# Mutating a minibinder against orotidine 5'-phosphate decarboxylase

The target was orotidine 5'-phosphate decarboxylase from Helicobacter pylori.

Target sequence: MQLCVALDLEKKEDNLSLLQELKGLDLWAKVGLRSFIRDGATFLDEIRKIDGNFKIFLDLKLYDIPYTMANAALECAKLDIDMLTVHLSSAKSALTILMQRLNALKKRPLIMGVSALTSFSEEEFLMVYNAPLKTQAITLSAIGKESGIDGVVCSVFESLAIKEALGKGFLTLTPGIRLDKNDKEDQERVANAKEAKQNLSDFIVVGRPIYQAKEPREVVLELLKDC

Starting binder sequence: GRKKYRRLVKELFEGLKLYPKNSLPSFVLLLYYYNQLKEYIPPEVREKIDKLREEYRNASEEEQKEKMKELSAVLQKEFRKEYEEVKREEAQ

The two are predicted to dock like this:
Amino acid sequence: MQLCVALDLEKKEDNLSLLQELKGLDLWAKVGLRSFIRDGATFLDEIRKIDGNFKIFLDLKLYDIPYTMANAALECAKLDIDMLTVHLSSAKSALTILMQRLNALKKRPLIMGVSALTSFSEEEFLMVYNAPLKTQAITLSAIGKESGIDGVVCSVFESLAIKEALGKGFLTLTPGIRLDKNDKEDQERVANAKEAKQNLSDFIVVGRPIYQAKEPREVVLELLKDC
Amino acid sequence: GRKKYRRLVKELFEGLKLYPKNSLPSFVLLLYYYNQLKEYIPPEVREKIDKLREEYRNASEEEQKEKMKELSAVLQKEFRKEYEEVKREEAQ
């Protein structure tokens, strides 16, 4: 299991300072829309200058018509990133075209499928998509597998069933990991790193518990013990 | 208890309606809910289902689709009666 650190701080310099504190650790730097739109591809070069062993997870959640999405993914691959997210709602045809183009490259990023946005309520999802929100990551994961993508974003509690059904080689990435000492305020869908490993998660994503900590390096070292 | 069991069975079958029968999406859904439902079924039934799960995991690529269909049918049959009771009570 590997750790992704979310670089969600407002200023580029604050994200780089966080990574400077994490230098020499075995981690993935997750770059989202805010950082990528503001700072562009040069931010990725600055991450590599801090530690060339940091792997880069570009979390853009690409979602477009097949030709456009495949070309966008190819441009992302030119940035020498290690992981990219795409929407499973793009469907099998678009994802198959995207994977055909990427598999023609000498080196490509891992492609991870995302389903419903974590901000949706059941009511909002029903109003937008006329379908229930529950189990979207579970059922859309099968489309991802059939499309030839490397894995999916899911909850920790979905990971084991996905792995069993689709094979242990199909990757799972699980966000929303809590630290053990905050269990009194648990939501039913929140897990720690030990539970993620027990459910065969390949990647965990941690943001706020790291960048809001007094000692971010100590938090990451503790998380890595469960990896 | 029985309230959690009935809720999970309802969630399972309402989810299954969204996908083709014996499809890969339906199979992933069945395994997800079985892992939560298995504590509510008799041990001899659970042992039978878990043997079929192991057969699926160990099957060749050629045989896996057939094993998936067999396991899916057994899982659906196991919980169908309870789902029909839940539906009947909600109609009252």

All structures and effects on binding were computed predictions, not measurements.

1. The first step changed binder phenylalanine 27 to tryptophan and valine 28 to tyrosine in helix 2, and arginine 57 to glutamine in helix 3. Phe27 had rested on target Ala165, Val28 had nestled among target Ile138, Ile162, Ala165 and Leu166, and Arg57 had formed a salt bridge with target Glu164. The binder bearing these mutations was predicted to bind worse than the starting design and was set aside. Trp27 and Gln57 made no steady contact, Tyr28 hydrogen-bonded to target Glu146, and the binder shifted position. Crowding by larger side chains and loss of the salt bridge may both have contributed.

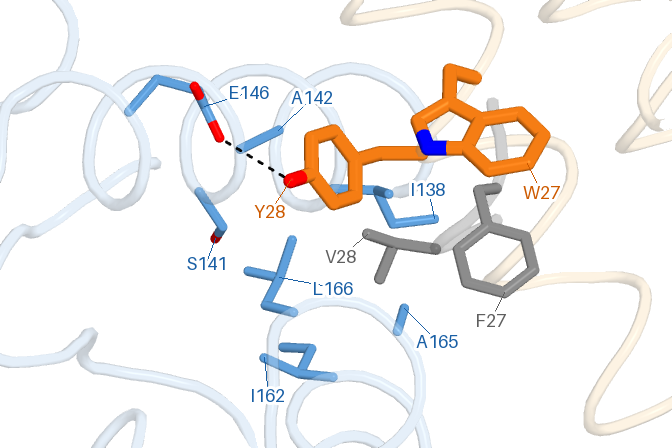
Valine 28 to tyrosine and phenylalanine 27 to tryptophan, with old side chains in gray, new ones in orange, and target residues including Ile138, Glu146 and Ala165 in blue. Each close-up shows one of several predicted models, with close polar atoms joined by dashes; the text goes by what most predictions agree on, which may be fewer bonds.

2. Binder proline 25, which lay in helix 2 against target Thr139 and Ala142, was mutated to glutamate. Introducing glutamate left predicted binding about the same, and the starting design was retained. Glu25 touched the same residues but brought its negative charge near target Glu146. Its methylene groups probably stood in for the proline ring.

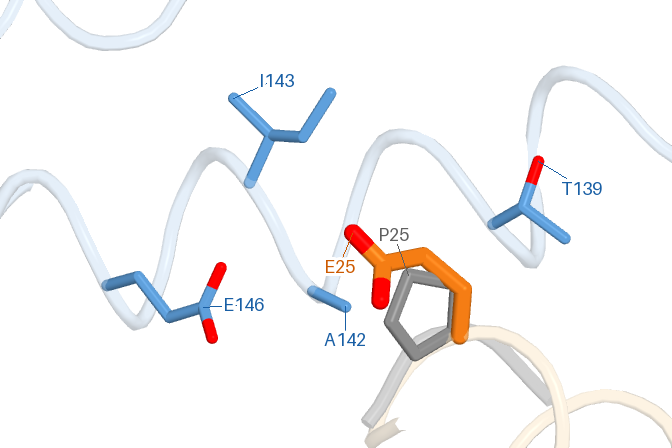
Proline 25 to glutamate, with target Thr139, Ala142, Ile143 and Glu146.

3. Binder leucine 29, which reached from helix 2 to target Thr135, Ile138 and Thr139, was mutated to isoleucine. Predicted binding after this mutation was reduced, and the variant was dropped. Ile29 kept only target Thr139, while binder Val28 lost target Leu166. Isoleucine branches closer to the backbone than leucine and may have covered this surface less well.

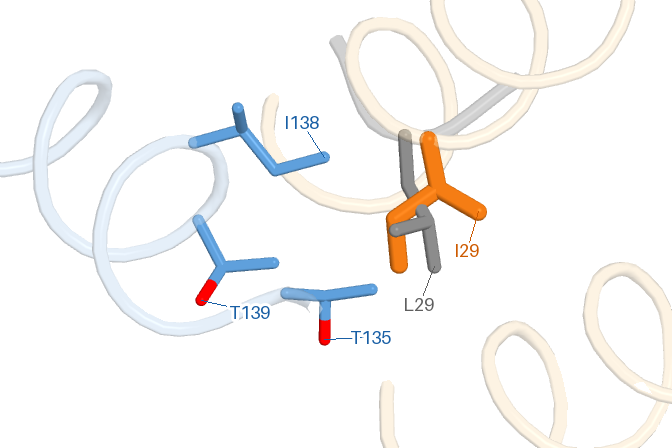
Leucine 29 to isoleucine, with target Thr135, Ile138 and Thr139.

4. This step changed binder leucine 18 to glutamine, proline 25 to glutamate and phenylalanine 27 to leucine. Leu18, in helix 1, had touched Pro132 in a target loop, Pro25 had met target Thr139 and Ala142, and Phe27 had covered target Ala165. The resulting binder was expected to hold the target about as well as the starting design, which stayed in place. Each new side chain kept its predecessor's partners, suggesting some tolerance at these positions.

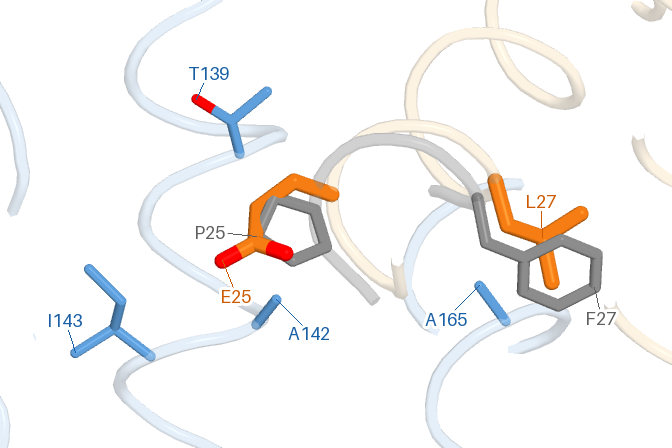
Proline 25 to glutamate and phenylalanine 27 to leucine, with target Thr139, Ala142 and Ala165.

5. Binder tyrosine 32, whose ring lay across target Ile138, Glu158 and Ala161, was mutated to methionine. Introducing this helix 2 mutation lowered predicted binding sharply, and it was discarded. The binder could no longer be placed on the target with confidence, so no new contacts could be assigned. A slender, flexible chain probably could not replace the broad aromatic surface.

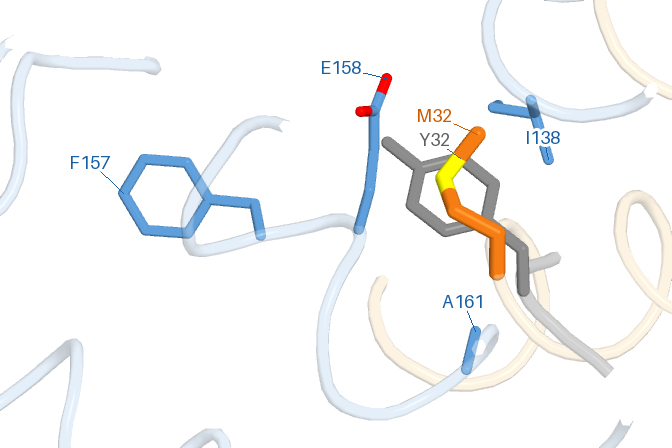
Tyrosine 32 to methionine, with target Ile138, Phe157, Glu158 and Ala161.

6. Binder leucine 18 was mutated to lysine, lysine 21 to glutamate and glutamate 90 to aspartate. Leu18 had touched target Pro132, whereas Lys21, in a loop, and Glu90, in helix 4, had no lasting target partners. Computed binding after these mutations was essentially unchanged, and none was kept. Lys18 still met target Pro132 and added a hydrogen bond to the backbone of target Asn130. Such a bond may gain little where water competes for it.

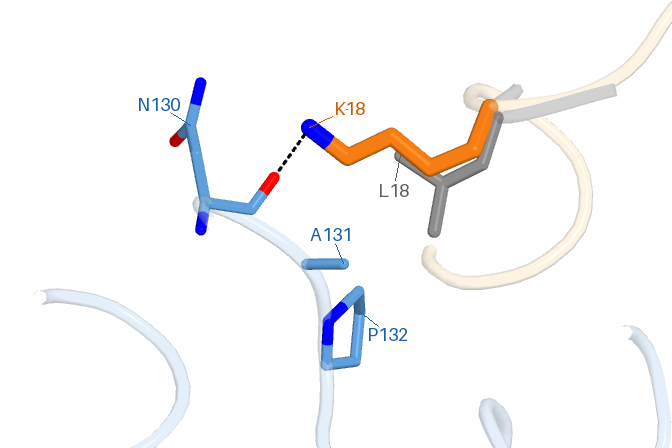
Leucine 18 to lysine, with target Asn130, Ala131 and Pro132.

7. This step changed binder tyrosine 19 to leucine, proline 25 to tryptophan and arginine 57 to asparagine. Tyr19, in a loop, had hydrogen-bonded to target Thr139, Pro25 had touched target Thr139 and Ala142, and Arg57 had paired with target Glu164. The binder bearing these mutations was predicted to bind worse than the best design so far and was set aside. Trp25 reached further, to target Ile143 and Glu146, but Leu19 made no hydrogen bond and Asn57 only grazed target Glu164. The salt bridge from binder Glu11 to target Lys134 also disappeared. The polar losses may have outweighed the added packing.

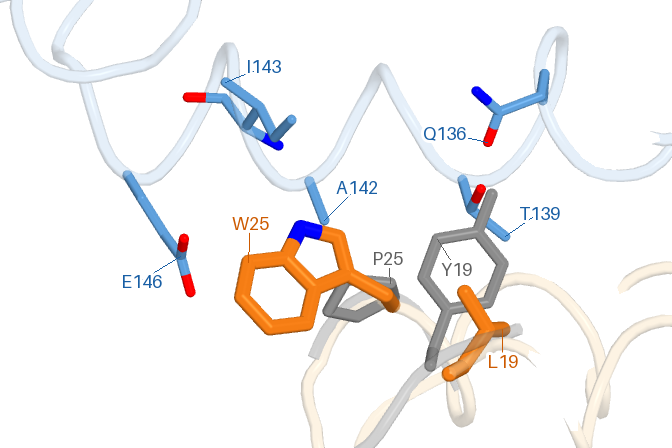
Proline 25 to tryptophan and tyrosine 19 to leucine, with target Thr139, Ala142, Ile143 and Glu146.

8. Within binder helix 2, proline 25 was mutated to glutamate, leucine 29 to isoleucine and asparagine 35 to phenylalanine. Pro25 and Leu29 had together covered target Thr135, Ile138, Thr139 and Ala142, while Asn35 had only brushed target Leu160, Ala161 and Glu164. Introducing the three mutations raised predicted binding, and all were carried forward. Phe35 settled against target Leu160 and Ala161, Glu25 kept the proline's partners, Ile29 touched target Thr135 and Thr139, and binder Tyr32 gained target Phe157. Burial of more nonpolar surface was a plausible reason. Although Glu25 alone had been neutral and Ile29 alone unfavorable, Phe35 was never tried alone, so the gain could be assigned only to the combination.

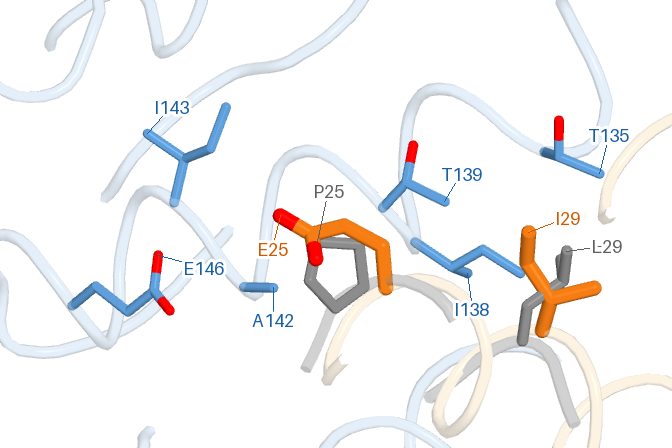
Proline 25 to glutamate and leucine 29 to isoleucine, with target Thr135, Ile138, Thr139 and Ala142.

9. Binder leucine 18 was mutated to glutamine, phenylalanine 27 to leucine and phenylalanine 35 to glutamate. Leu18 had contacted target Pro132, Phe27 target Ala165, and Phe35 target Leu160 and Ala161. Modelled binding after these mutations fell below that of the best design so far, and they were dropped. Leu27 kept its contact, Gln18 only skimmed the target, and Glu35 gave up the ring's packing while sitting near target Glu164. Because the other two mutations had been tolerated in step 4, lost packing and charge repulsion at position 35 were plausible causes, though this step did not isolate them.

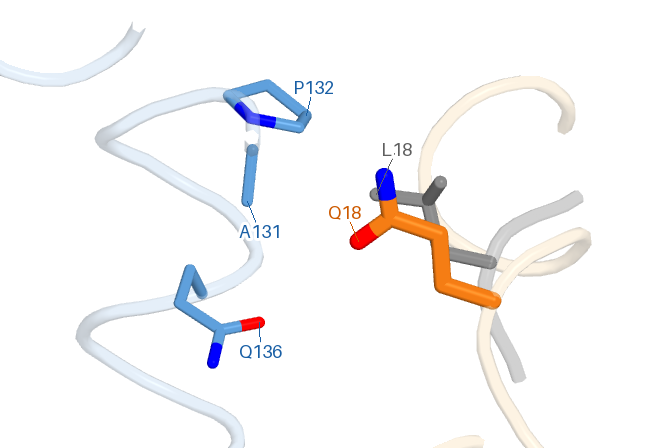
Leucine 18 to glutamine, with target Ala131, Pro132 and Gln136.

10. This step changed binder leucine 18 to glutamine and glutamine 64 to lysine. Leu18 had lain against target Pro132, and Gln64, in helix 4, had made no regular contact. The resulting binder was predicted to bind about as well as the best design so far and did not replace it. Gln18 still touched target Pro132, again suggesting that this contact did not require a hydrophobic side chain.

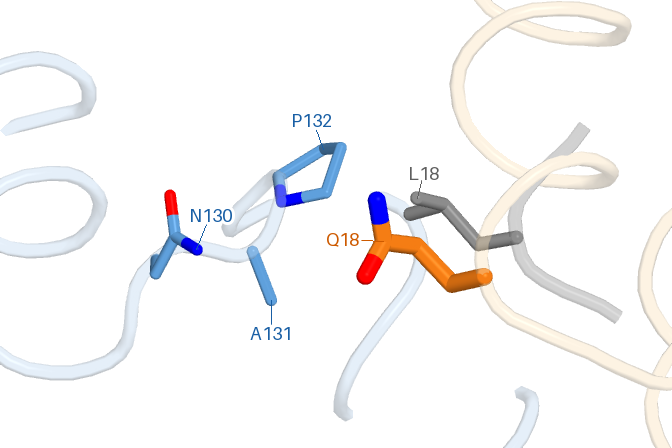
Leucine 18 to glutamine, with target Asn130, Ala131 and Pro132.

11. In binder helix 2, tyrosine 32 was mutated to phenylalanine and glutamine 36 to tryptophan. Tyr32 had pressed against target Ile138, Phe157 and Glu158, while Gln36 had scarcely reached target Phe157. Introducing the pair lowered predicted binding, and neither was kept. Phe32 lost target Phe157, Trp36 leaned on target Lys134, and binder Tyr33 lost target Thr135. The missing hydroxyl, the bulky indole or both may have disturbed the fit.

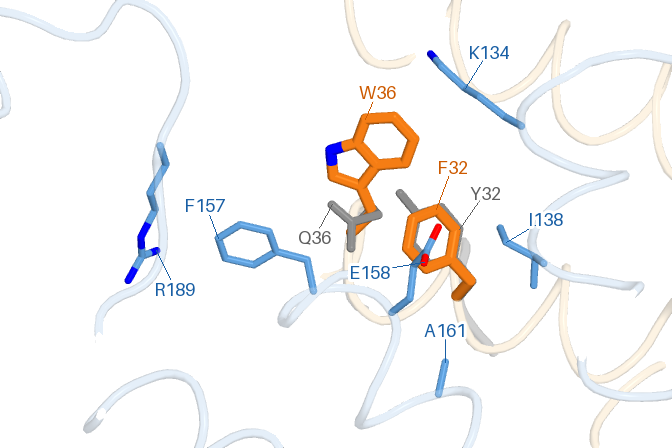
Tyrosine 32 to phenylalanine and glutamine 36 to tryptophan, with target Lys134, Ile138, Phe157 and Glu158.

12. Binder phenylalanine 27, which rested on target Ala165, was mutated to leucine on its own. Expected binding after this mutation was about the same, and phenylalanine was retained. Leu27 covered the same alanine, so an aromatic ring appeared unnecessary there.

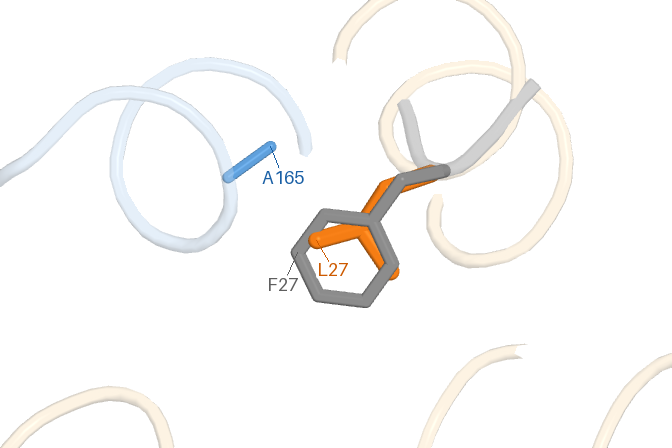
Phenylalanine 27 to leucine, with target Ala165.

13. Binder arginine 7 was mutated to aspartate and tyrosine 19 to glutamine. Arg7, in helix 1, had held its positive charge near target Lys134, and Tyr19 had packed against and hydrogen-bonded to target Thr139. The binder bearing both mutations was predicted to bind slightly better and became the best design so far. Asp7 made no steady contact, Gln19 stayed against target Thr139 without that hydrogen bond, and binder Tyr32 gained target Lys134. Relief of charge repulsion may have helped, but the mutations were not tested separately.

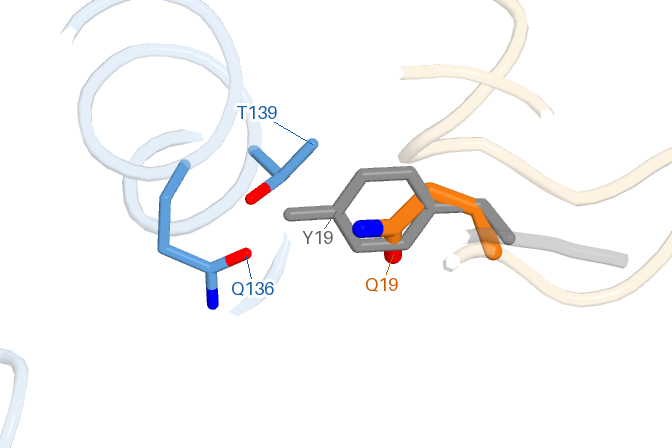
Tyrosine 19 to glutamine, with target Gln136 and Thr139.

14. Binder phenylalanine 27, still lying against target Ala165, was mutated to methionine. Introducing methionine raised predicted binding, and it was kept. Met27 touched the same alanine, while binder Leu24 lost target Ala142. Leucine had done both without benefit, so the contacts did not explain the gain.

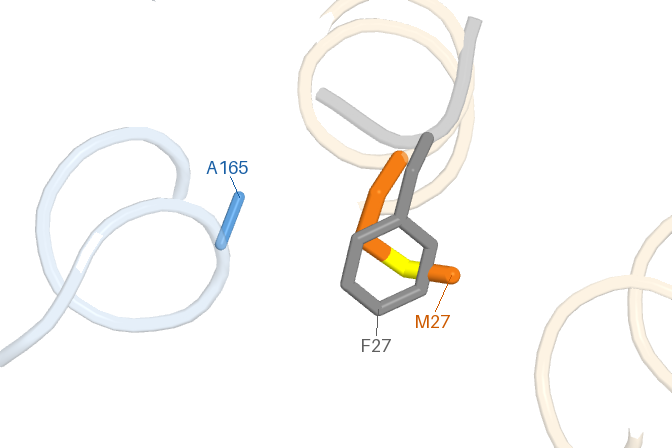
Phenylalanine 27 to methionine, with target Ala165.

The design from step 14 was the best overall, with a confidently modelled interface and far better predicted binding than the start. It carried arginine 7 to aspartate, tyrosine 19 to glutamine, proline 25 to glutamate, phenylalanine 27 to methionine, leucine 29 to isoleucine and asparagine 35 to phenylalanine.

Final binder sequence: GRKKYRDLVKELFEGLKLQPKNSLESMVILLYYYFQLKEYIPPEVREKIDKLREEYRNASEEEQKEKMKELSAVLQKEFRKEYEEVKREEAQ

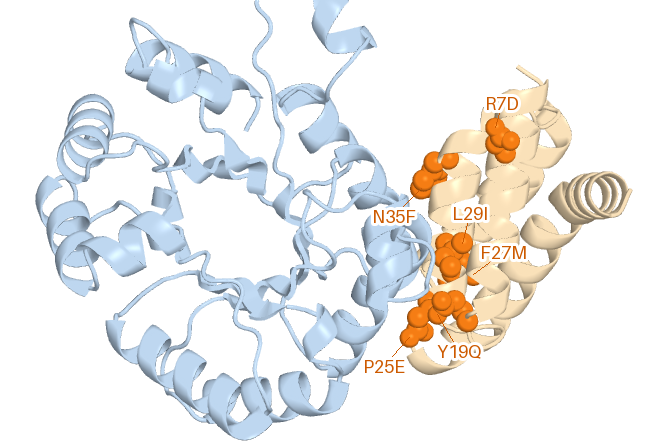
The final complex, with the target in pale blue, the binder in pale orange and the side chains that differ from the start as orange spheres.

The predictions favored a binder whose helix 2 laid mostly nonpolar side chains against the target's helices. They preferred tyrosine at binder position 32, against target Ile138, Phe157 and Glu158, and methionine at 27, over target Ala165. The best design also had a compact valine at 28, leucines at 24 and 31, and phenylalanine at 35 covering target Leu160 and Ala161. Isoleucine at binder position 29 was favored only alongside Glu25 and Phe35, whereas position 18 accepted leucine, glutamine or lysine.

Around this core, the favored design kept salt bridges from binder Arg53 and Arg57 to target Glu164 and from binder Glu11 to target Lys134, although the latter was sometimes lost without penalty. Hydrogen bonds joined binder Gln19 to target Gln136 and binder Tyr56 to the backbone of target Ala165. The predictions argued most strongly against methionine at binder position 32. Less certainly, because these mutations came in groups, they disfavored added bulk at 27, 28 or 36, removal of the Tyr32 hydroxyl, loss of Arg57, and a negative charge at 35 beside target Glu164.